# Fitting an antibody to a YCII-related protein

The target is a YCII-related domain-containing protein from Pseudomonadota. The site is largely helical: two helices and an adjoining loop, faced by an antibody's paired variable domains. All structures here are computer models, and every binding outcome is a prediction drawn from them.

Target sequence: MKYMLAIFEDEANYPGGEDGEAWRAVLGKHMAFGGALAQAGVEFSGAGLHLSHSATTVRTAADGSQAVHDGPYAETKELLGGFYVIEVASLDEAIAWAKQVPHGAHGAVEVRPVLGMPG

Starting antibody: VH: QVQLVESGGGVVQPGGSLRLSCAASGFTFSDYEMHWVRQVPGKGLEWVAIINKKGSFTYYADSVQGRFTISRDNSKKTLFLRMNSLRAEDTAVYYCAKRLSRSSPLGYWGQGTLVTVSS VL: DIQMTQSPSTLSASVGDRVTITCRASQGIINYLAWYQQKPGKAPKLLIYKASNLQSGVPSRFSGSGSGTEFTLTITSLQPEDFATYYCQQGFGPTTFGQGTKVEIK

Modelled complex:
């Protein structure tokens, strides 16, 4: 069964942004996490995202009109930073893997079953 | 029926370079990620590197990061390990290995090739 | 990294003995644990995967148990061909191996 691991980050943890040491360190940890999934033979995909200032949001109003805004949709402290999709036998196994996902302080990983994919 | 045959080992001076090869047969090589694992004679096992089936993802042990390069040629069913800036602690038998099946550990190993780094 | 600690490091036994080797992980690894046998000059041979599944062609006198942080390999009537070094390997984090347990003839 496939699960999405959505990673939410406090971007204050990355001084210097994508040029900073903290950013390079967390990317290295994600390489290690991907290595562990691969070595376990767990089918996975995913991507890290650029920091939220690079986001563009398209909103659709009730009347069907659409607006385009710079920035992420959510203006919370913890913002979407990346994701994995993994194939494991159970939710408990997906949660165990999610506990290994790297992120900074106050980060979170949301585990959600992927819709509509038998076997 | 699965066969993995390593070659290219030998004696090299510190700071030198060496390229290991692993010829694979008896399975669809391009369907599997491949691994290198090493063992200092008379001592334990250390995982070294992984490459995914397409060659687009690689991951290395910290002890070899930046010095070793794993690569593959799927048309020739061959796995490679290029070793640069060799050190005495790289002296080991090097095995190529393949997992049994999906979500399985390394079940198929070659016989290994010895690399000796000495002055 | 997840550290794997095997005990004992060396074990002396006689043919017919029941032997037990323990592997402890520094953090929980669910059942992502494999056992290997290795004889001098040979590649490791997979015995047990996912903590308790016997690999095809491995004699039924070998068994594995455990989950989380503590795992056991048991040989229930040691045979002459079983004198070897045994390694555990975790596959939940970046791959690491235990330091090995050498099973020697008494």

Residues are numbered sequentially along each chain, not by an antibody convention. Each mutant is compared with the working design, the best so far.

## The CDR3 loops

What happens on changing light-chain phenylalanine 92 to leucine and proline 94 to leucine?

Result: Predicted affinity increases, and both replacements stay. In CDR-L3, Leu92 still rests on target Ala96, Trp97 and Gln100, though its backbone hydrogen bond to Gln100 disappears. Leu94 covers target Ala32, Gly35 and Ala36, where proline reached only Ala36. That wider nonpolar coverage may outweigh losses here and nearby, but neither replacement is tested alone.

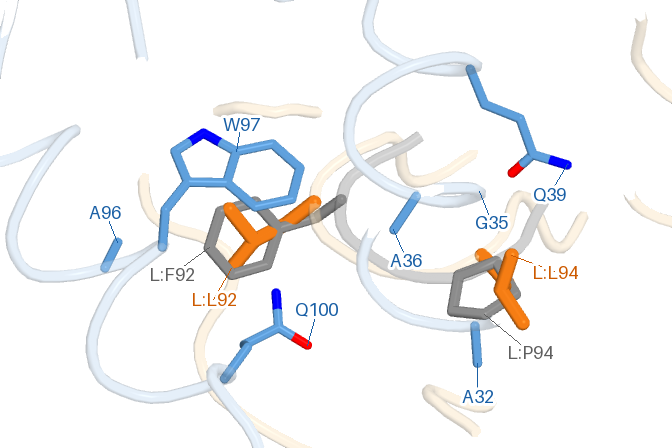
Light-chain Leu92 and Leu94 near target Ala36 and Trp97, with old side chains gray, new ones orange and target residues blue. Throughout, dashed lines are the polar contacts of just the one model drawn; the description keeps to bonds found in a majority of the models.

What about light-chain glycine 91 to leucine?

Result: Predicted affinity rises again, so Leu91 joins the working design. Glycine only grazed target Ala40 and Trp97, whereas leucine packs against Ala40, probably filling vacant space. Light-chain Tyr32 also regains contact with Ala40, while light-chain Thr95 trades a side-chain hydrogen bond to target Gln39 for packing.

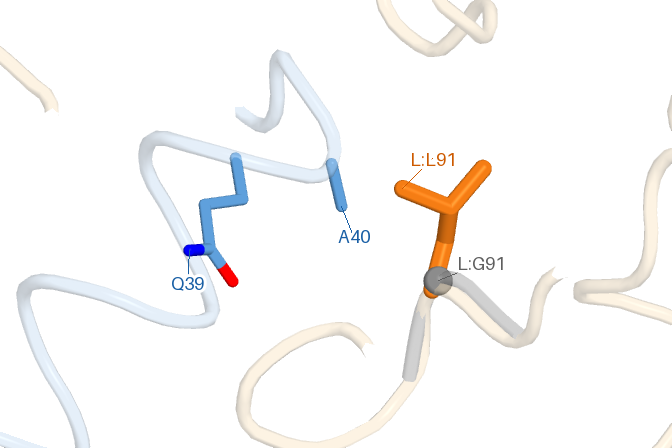
Light-chain glycine 91 to leucine, beside target Gln39 and Ala40.

How do heavy-chain arginine 102 to lysine and glycine 107 to tyrosine fare together?

Result: Predicted affinity holds about level, and neither is adopted. In CDR-H3, Arg102 lay against target Glu43 and formed a salt bridge with Glu87; lysine bridges to Glu43 instead. Position 107 makes no lasting target contact either way.

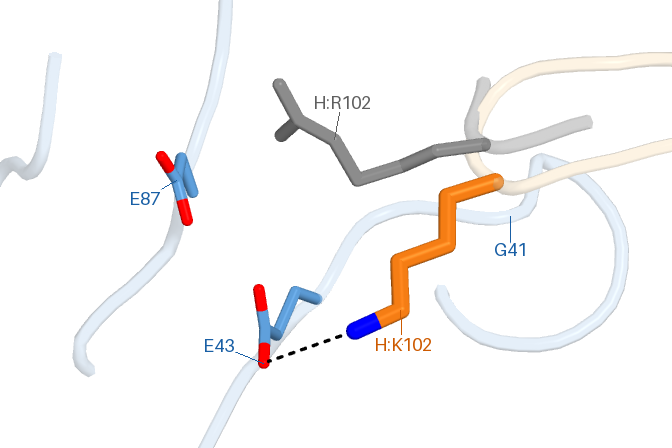
Heavy-chain arginine 102 to lysine, with target Glu43 and Glu87.

What does light-chain leucine 91 to aspartate do?

Result: Predicted affinity decreases sharply, and Leu91 stays. The mutant cannot be placed reliably on the target. A likely reason is that the nonpolar contact with target Ala40 gives way to a charge that is costly to bury.

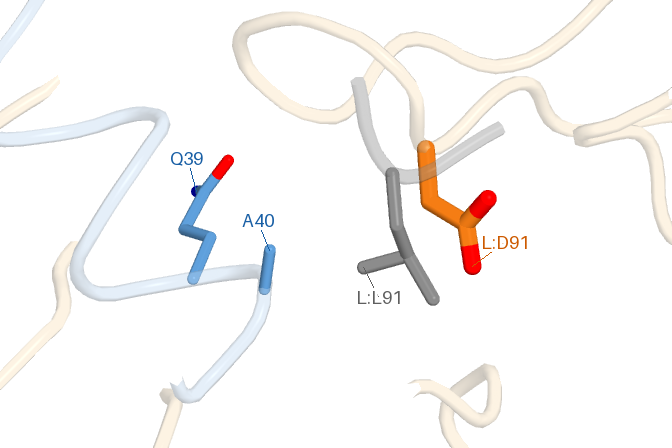
Light-chain leucine 91 to aspartate, near target Gln39 and Ala40.

And heavy-chain arginine 102 to lysine by itself?

Result: There is little change in predicted affinity, so arginine remains. Lysine preserves both the packing on target Glu43 and the salt bridge with Glu87, suggesting that either positive side chain serves.

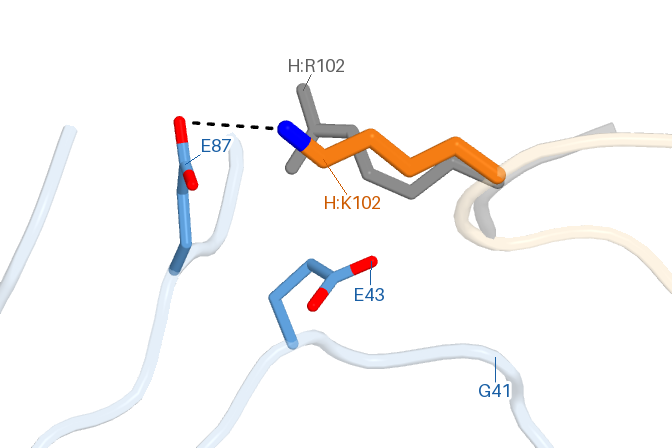
The lone heavy-chain arginine 102 to lysine replacement, with target Glu43 and Glu87.

## CDR-H2 and the target helix

What follows from heavy-chain phenylalanine 57 to leucine?

Result: Predicted affinity increases, and Leu57 is kept. The ring lay across target Met31, Gly34 and Gly35; leucine meets Leu27 and Met31, and the antibody shifts. Heavy-chain Ile50 and Asn52 gain contact with Met31, while heavy-chain His35 and Trp47 leave target Gln39. The smaller side chain may let the loop settle better around the methionine.

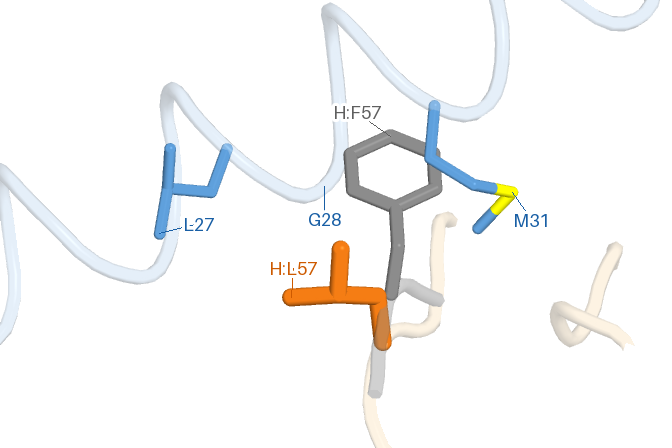
Heavy-chain phenylalanine 57 to leucine near target Leu27 and Met31, with the previous binder overlaid on the new pose.

What if we combine heavy-chain serine 56 to aspartate with arginine 102 to lysine?

Result: The pair increases predicted affinity and is carried forward. Position 56 keeps its backbone hydrogen bond to target Arg24, and position 102 now only brushes target Ala38 with either side chain. These contacts do not explain the gain. Aspartate might benefit from Arg24's positive charge, but no salt bridge appears, and lysine's earlier neutrality was in a different pose.

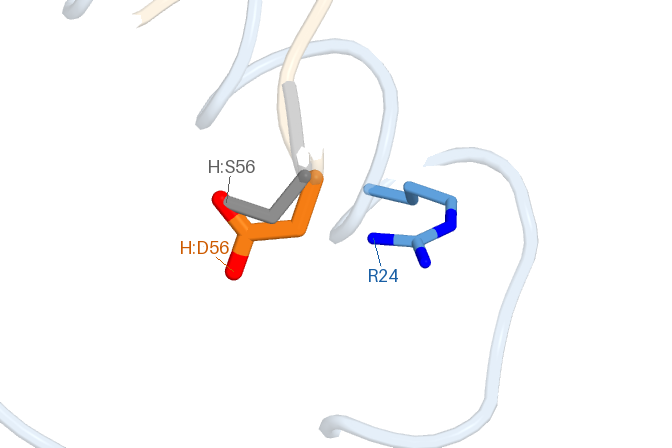
Heavy-chain serine 56 to aspartate, beside target Arg24.

## Around target Gln39

How does a mutant do with heavy-chain isoleucine 50 to aspartate, light-chain glutamine 27 to histidine and light-chain leucine 91 to asparagine?

Result: Predicted affinity falls steeply, no dependable pose emerges, and all three are discarded. Ile50 had covered target Met31 and Ala32, Leu91 had covered Gln39 and Ala40, and Gln27 had scarcely reached Gln100. Making two hydrophobic contacts polar is a plausible cause, though the blame cannot be divided.

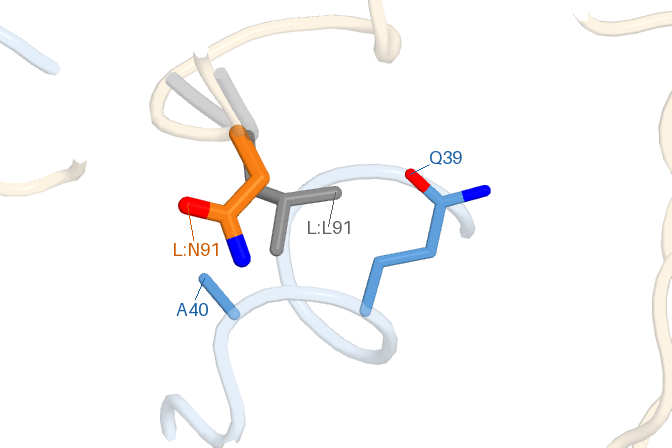
Light-chain leucine 91 to asparagine, near target Gln39 and Ala40.

What about heavy-chain proline 105 to leucine with light-chain glycine 93 to aspartate?

Result: A large decrease in predicted affinity rules the pair out. Leu105 presses on target Gln39, which proline only skimmed, but heavy-chain Arg99 and Leu106 lose their packing there. Asp93 makes only glancing contacts, as glycine did. Proline and glycine both shape backbones, so either replacement may disturb its loop.

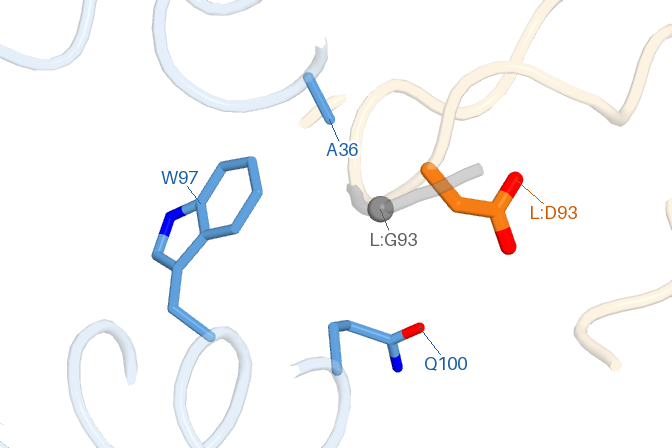
Light-chain glycine 93 to aspartate, with target Ala36, Trp97 and Gln100.

What comes of heavy-chain glutamate 33 to threonine and arginine 99 to leucine?

Result: Predicted affinity decreases, and the working design stands. Thr33 loses glutamate's faint contact with target Gly35, while Leu99 packs on Ala38 and Gln39 just as arginine did. Such small differences leave the decrease unexplained.

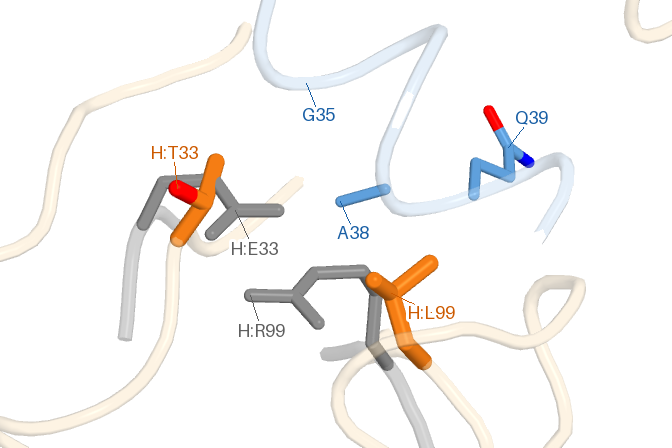
Heavy-chain Thr33 and Leu99 replacements, with target Gly35, Ala38 and Gln39.

How does light-chain leucine 91 to serine compare?

Result: Serine lowers predicted affinity and is dropped. It keeps contact with target Gln39 but loses Ala40, and new hydrogen bonds to Gln39 from light-chain Gln89 and Thr95 do not compensate. Together with the glycine, aspartate and asparagine versions, this suggests that position 91 needs nonpolar bulk.

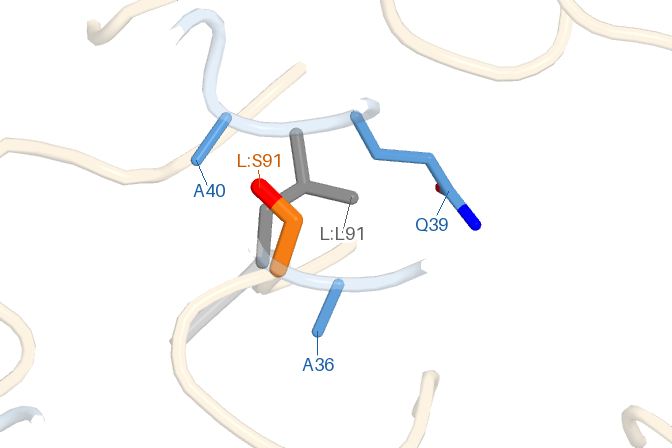
Light-chain leucine 91 to serine, with target Ala36, Gln39 and Ala40.

## The flanks of the site

What happens with heavy-chain glutamate 33 to glutamine, tyrosine 59 to aspartate and serine 103 to tyrosine?

Result: Predicted affinity increases, and all three enter the working design. Asp59 gives up tyrosine's contact with target Gly28, keeps Lys29 and Ala32, and adds a salt bridge with Lys29. Where serine barely reached, Tyr103 spreads over target Ala38 and Gly41 through Phe44, hydrogen bonding to the Phe44 backbone. Gln33 stays marginal. Both the charge pair and the ring look helpful, but neither is isolated.

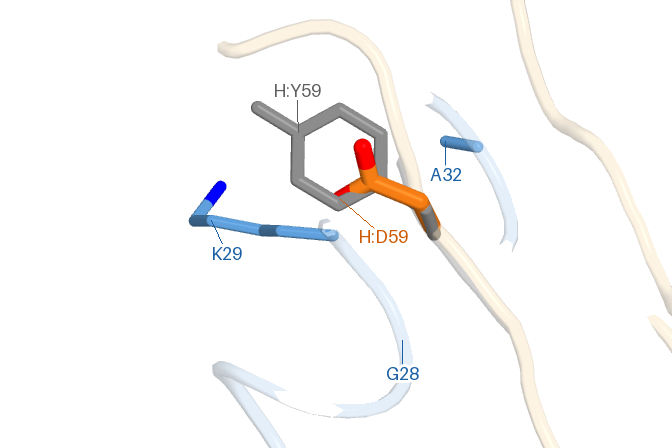
Heavy-chain tyrosine 59 to aspartate, with target Gly28, Lys29 and Ala32.

What if heavy-chain aspartate 59 to tyrosine is paired with light-chain tyrosine 32 to asparagine?

Result: Predicted affinity drops heavily, with no trustworthy pose, and the mutant is set aside. It removes the partner of target Lys29, along with a ring that packed on target Ala40, Val42 and Trp97 and hydrogen bonded to Glu93 and Trp97. Earlier designs accommodated Tyr59, so suspicion falls mainly on Asn32.

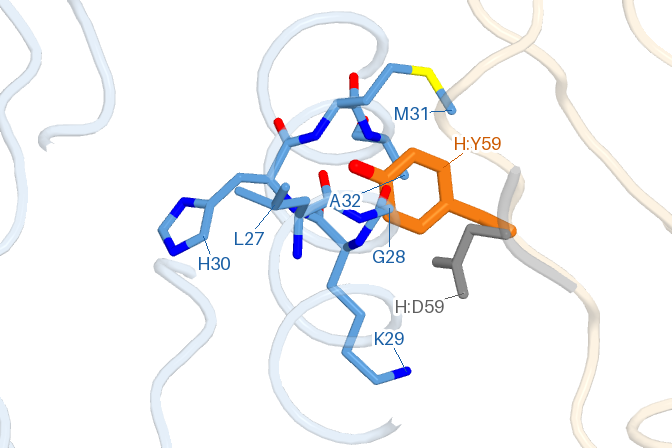
Heavy-chain aspartate 59 to tyrosine near target Lys29 and Ala32, overlaid on the earlier design's pose.

And light-chain tyrosine 32 to arginine alone?

Result: Predicted affinity decreases greatly, so Tyr32 remains. Again the model finds no convincing placement. Arginine could in principle pair with target Glu93, but, like asparagine, it probably cannot reproduce tyrosine's combination of flat packing surface and well-placed hydroxyl.

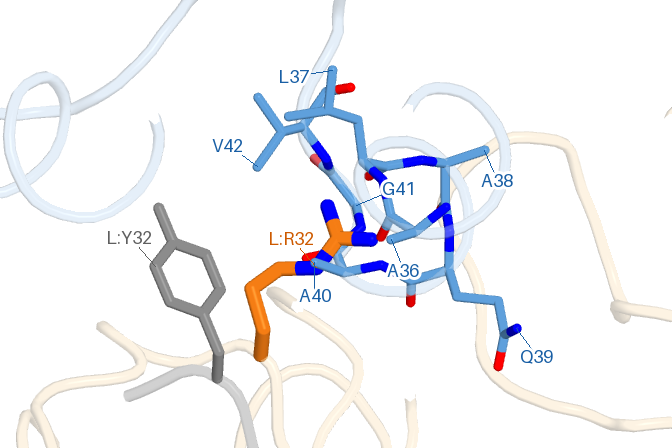
Light-chain tyrosine 32 to arginine near target Ala40 and Val42, overlaid on the earlier design's pose.

What does heavy-chain isoleucine 51 to threonine do?

Result: Predicted affinity is essentially unchanged, and isoleucine stays. Both residues only graze target Met31, so this position seems to contribute little directly.

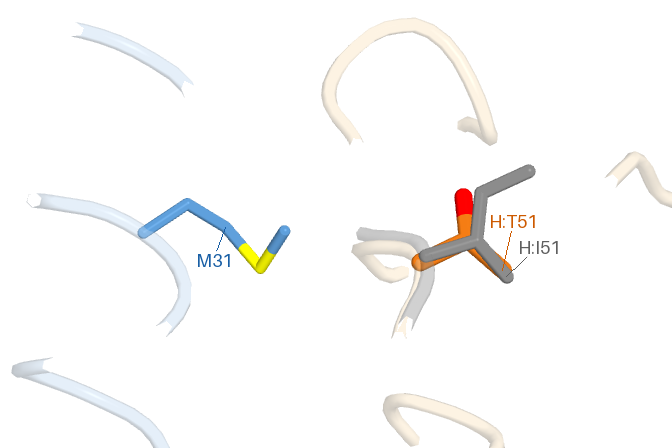
Heavy-chain isoleucine 51 to threonine, beside target Met31.

## The interface as a whole

The best design carries heavy-chain Gln33, Asp56, Leu57, Asp59, Lys102 and Tyr103, plus light-chain Leu91, Leu92 and Leu94. Its predicted affinity is far higher than the starting antibody's, and its interface is modeled with confidence.

Final antibody: VH: QVQLVESGGGVVQPGGSLRLSCAASGFTFSDYQMHWVRQVPGKGLEWVAIINKKGDLTDYADSVQGRFTISRDNSKKTLFLRMNSLRAEDTAVYYCAKRLSKYSPLGYWGQGTLVTVSS VL: DIQMTQSPSTLSASVGDRVTITCRASQGIINYLAWYQQKPGKAPKLLIYKASNLQSGVPSRFSGSGSGTEFTLTITSLQPEDFATYYCQQLLGLTTFGQGTKVEIK

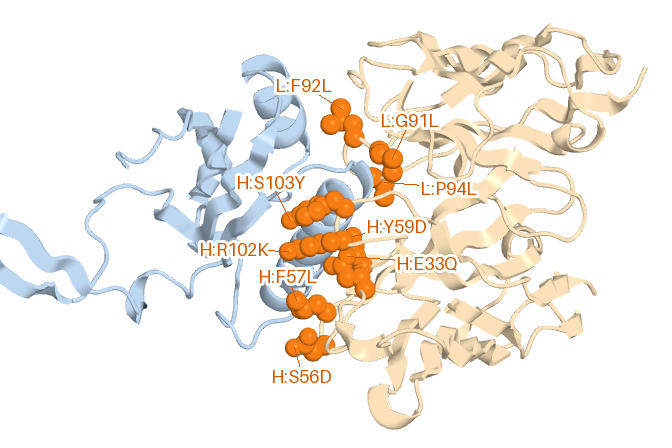
The final complex, with the target pale blue, the binder pale orange and side chains that differ from the start as orange spheres.

The predictions favor aliphatic side chains along the target helix: leucine at light-chain 91 against Gln39 and Ala40, and leucine at heavy-chain 57, alongside Ile50, around Met31. They also favor keeping light-chain Tyr32, which both packs on and hydrogen bonds to target Trp97, with light-chain Leu92 nearby.

With less certainty, because they arrive together, the predictions support an acid at heavy-chain 59 facing target Lys29 and a tyrosine at heavy-chain 103 reaching toward Phe44. Heavy-chain 51 and 102 tolerate the alternatives tried.

The models argue against small or polar residues at light-chain 91, against losing the ring at light-chain 32, and against replacing heavy-chain Pro105 and light-chain Gly93 together. On this surface, extra hydrogen bonds or charges appear to be a poor trade for close nonpolar packing at the center.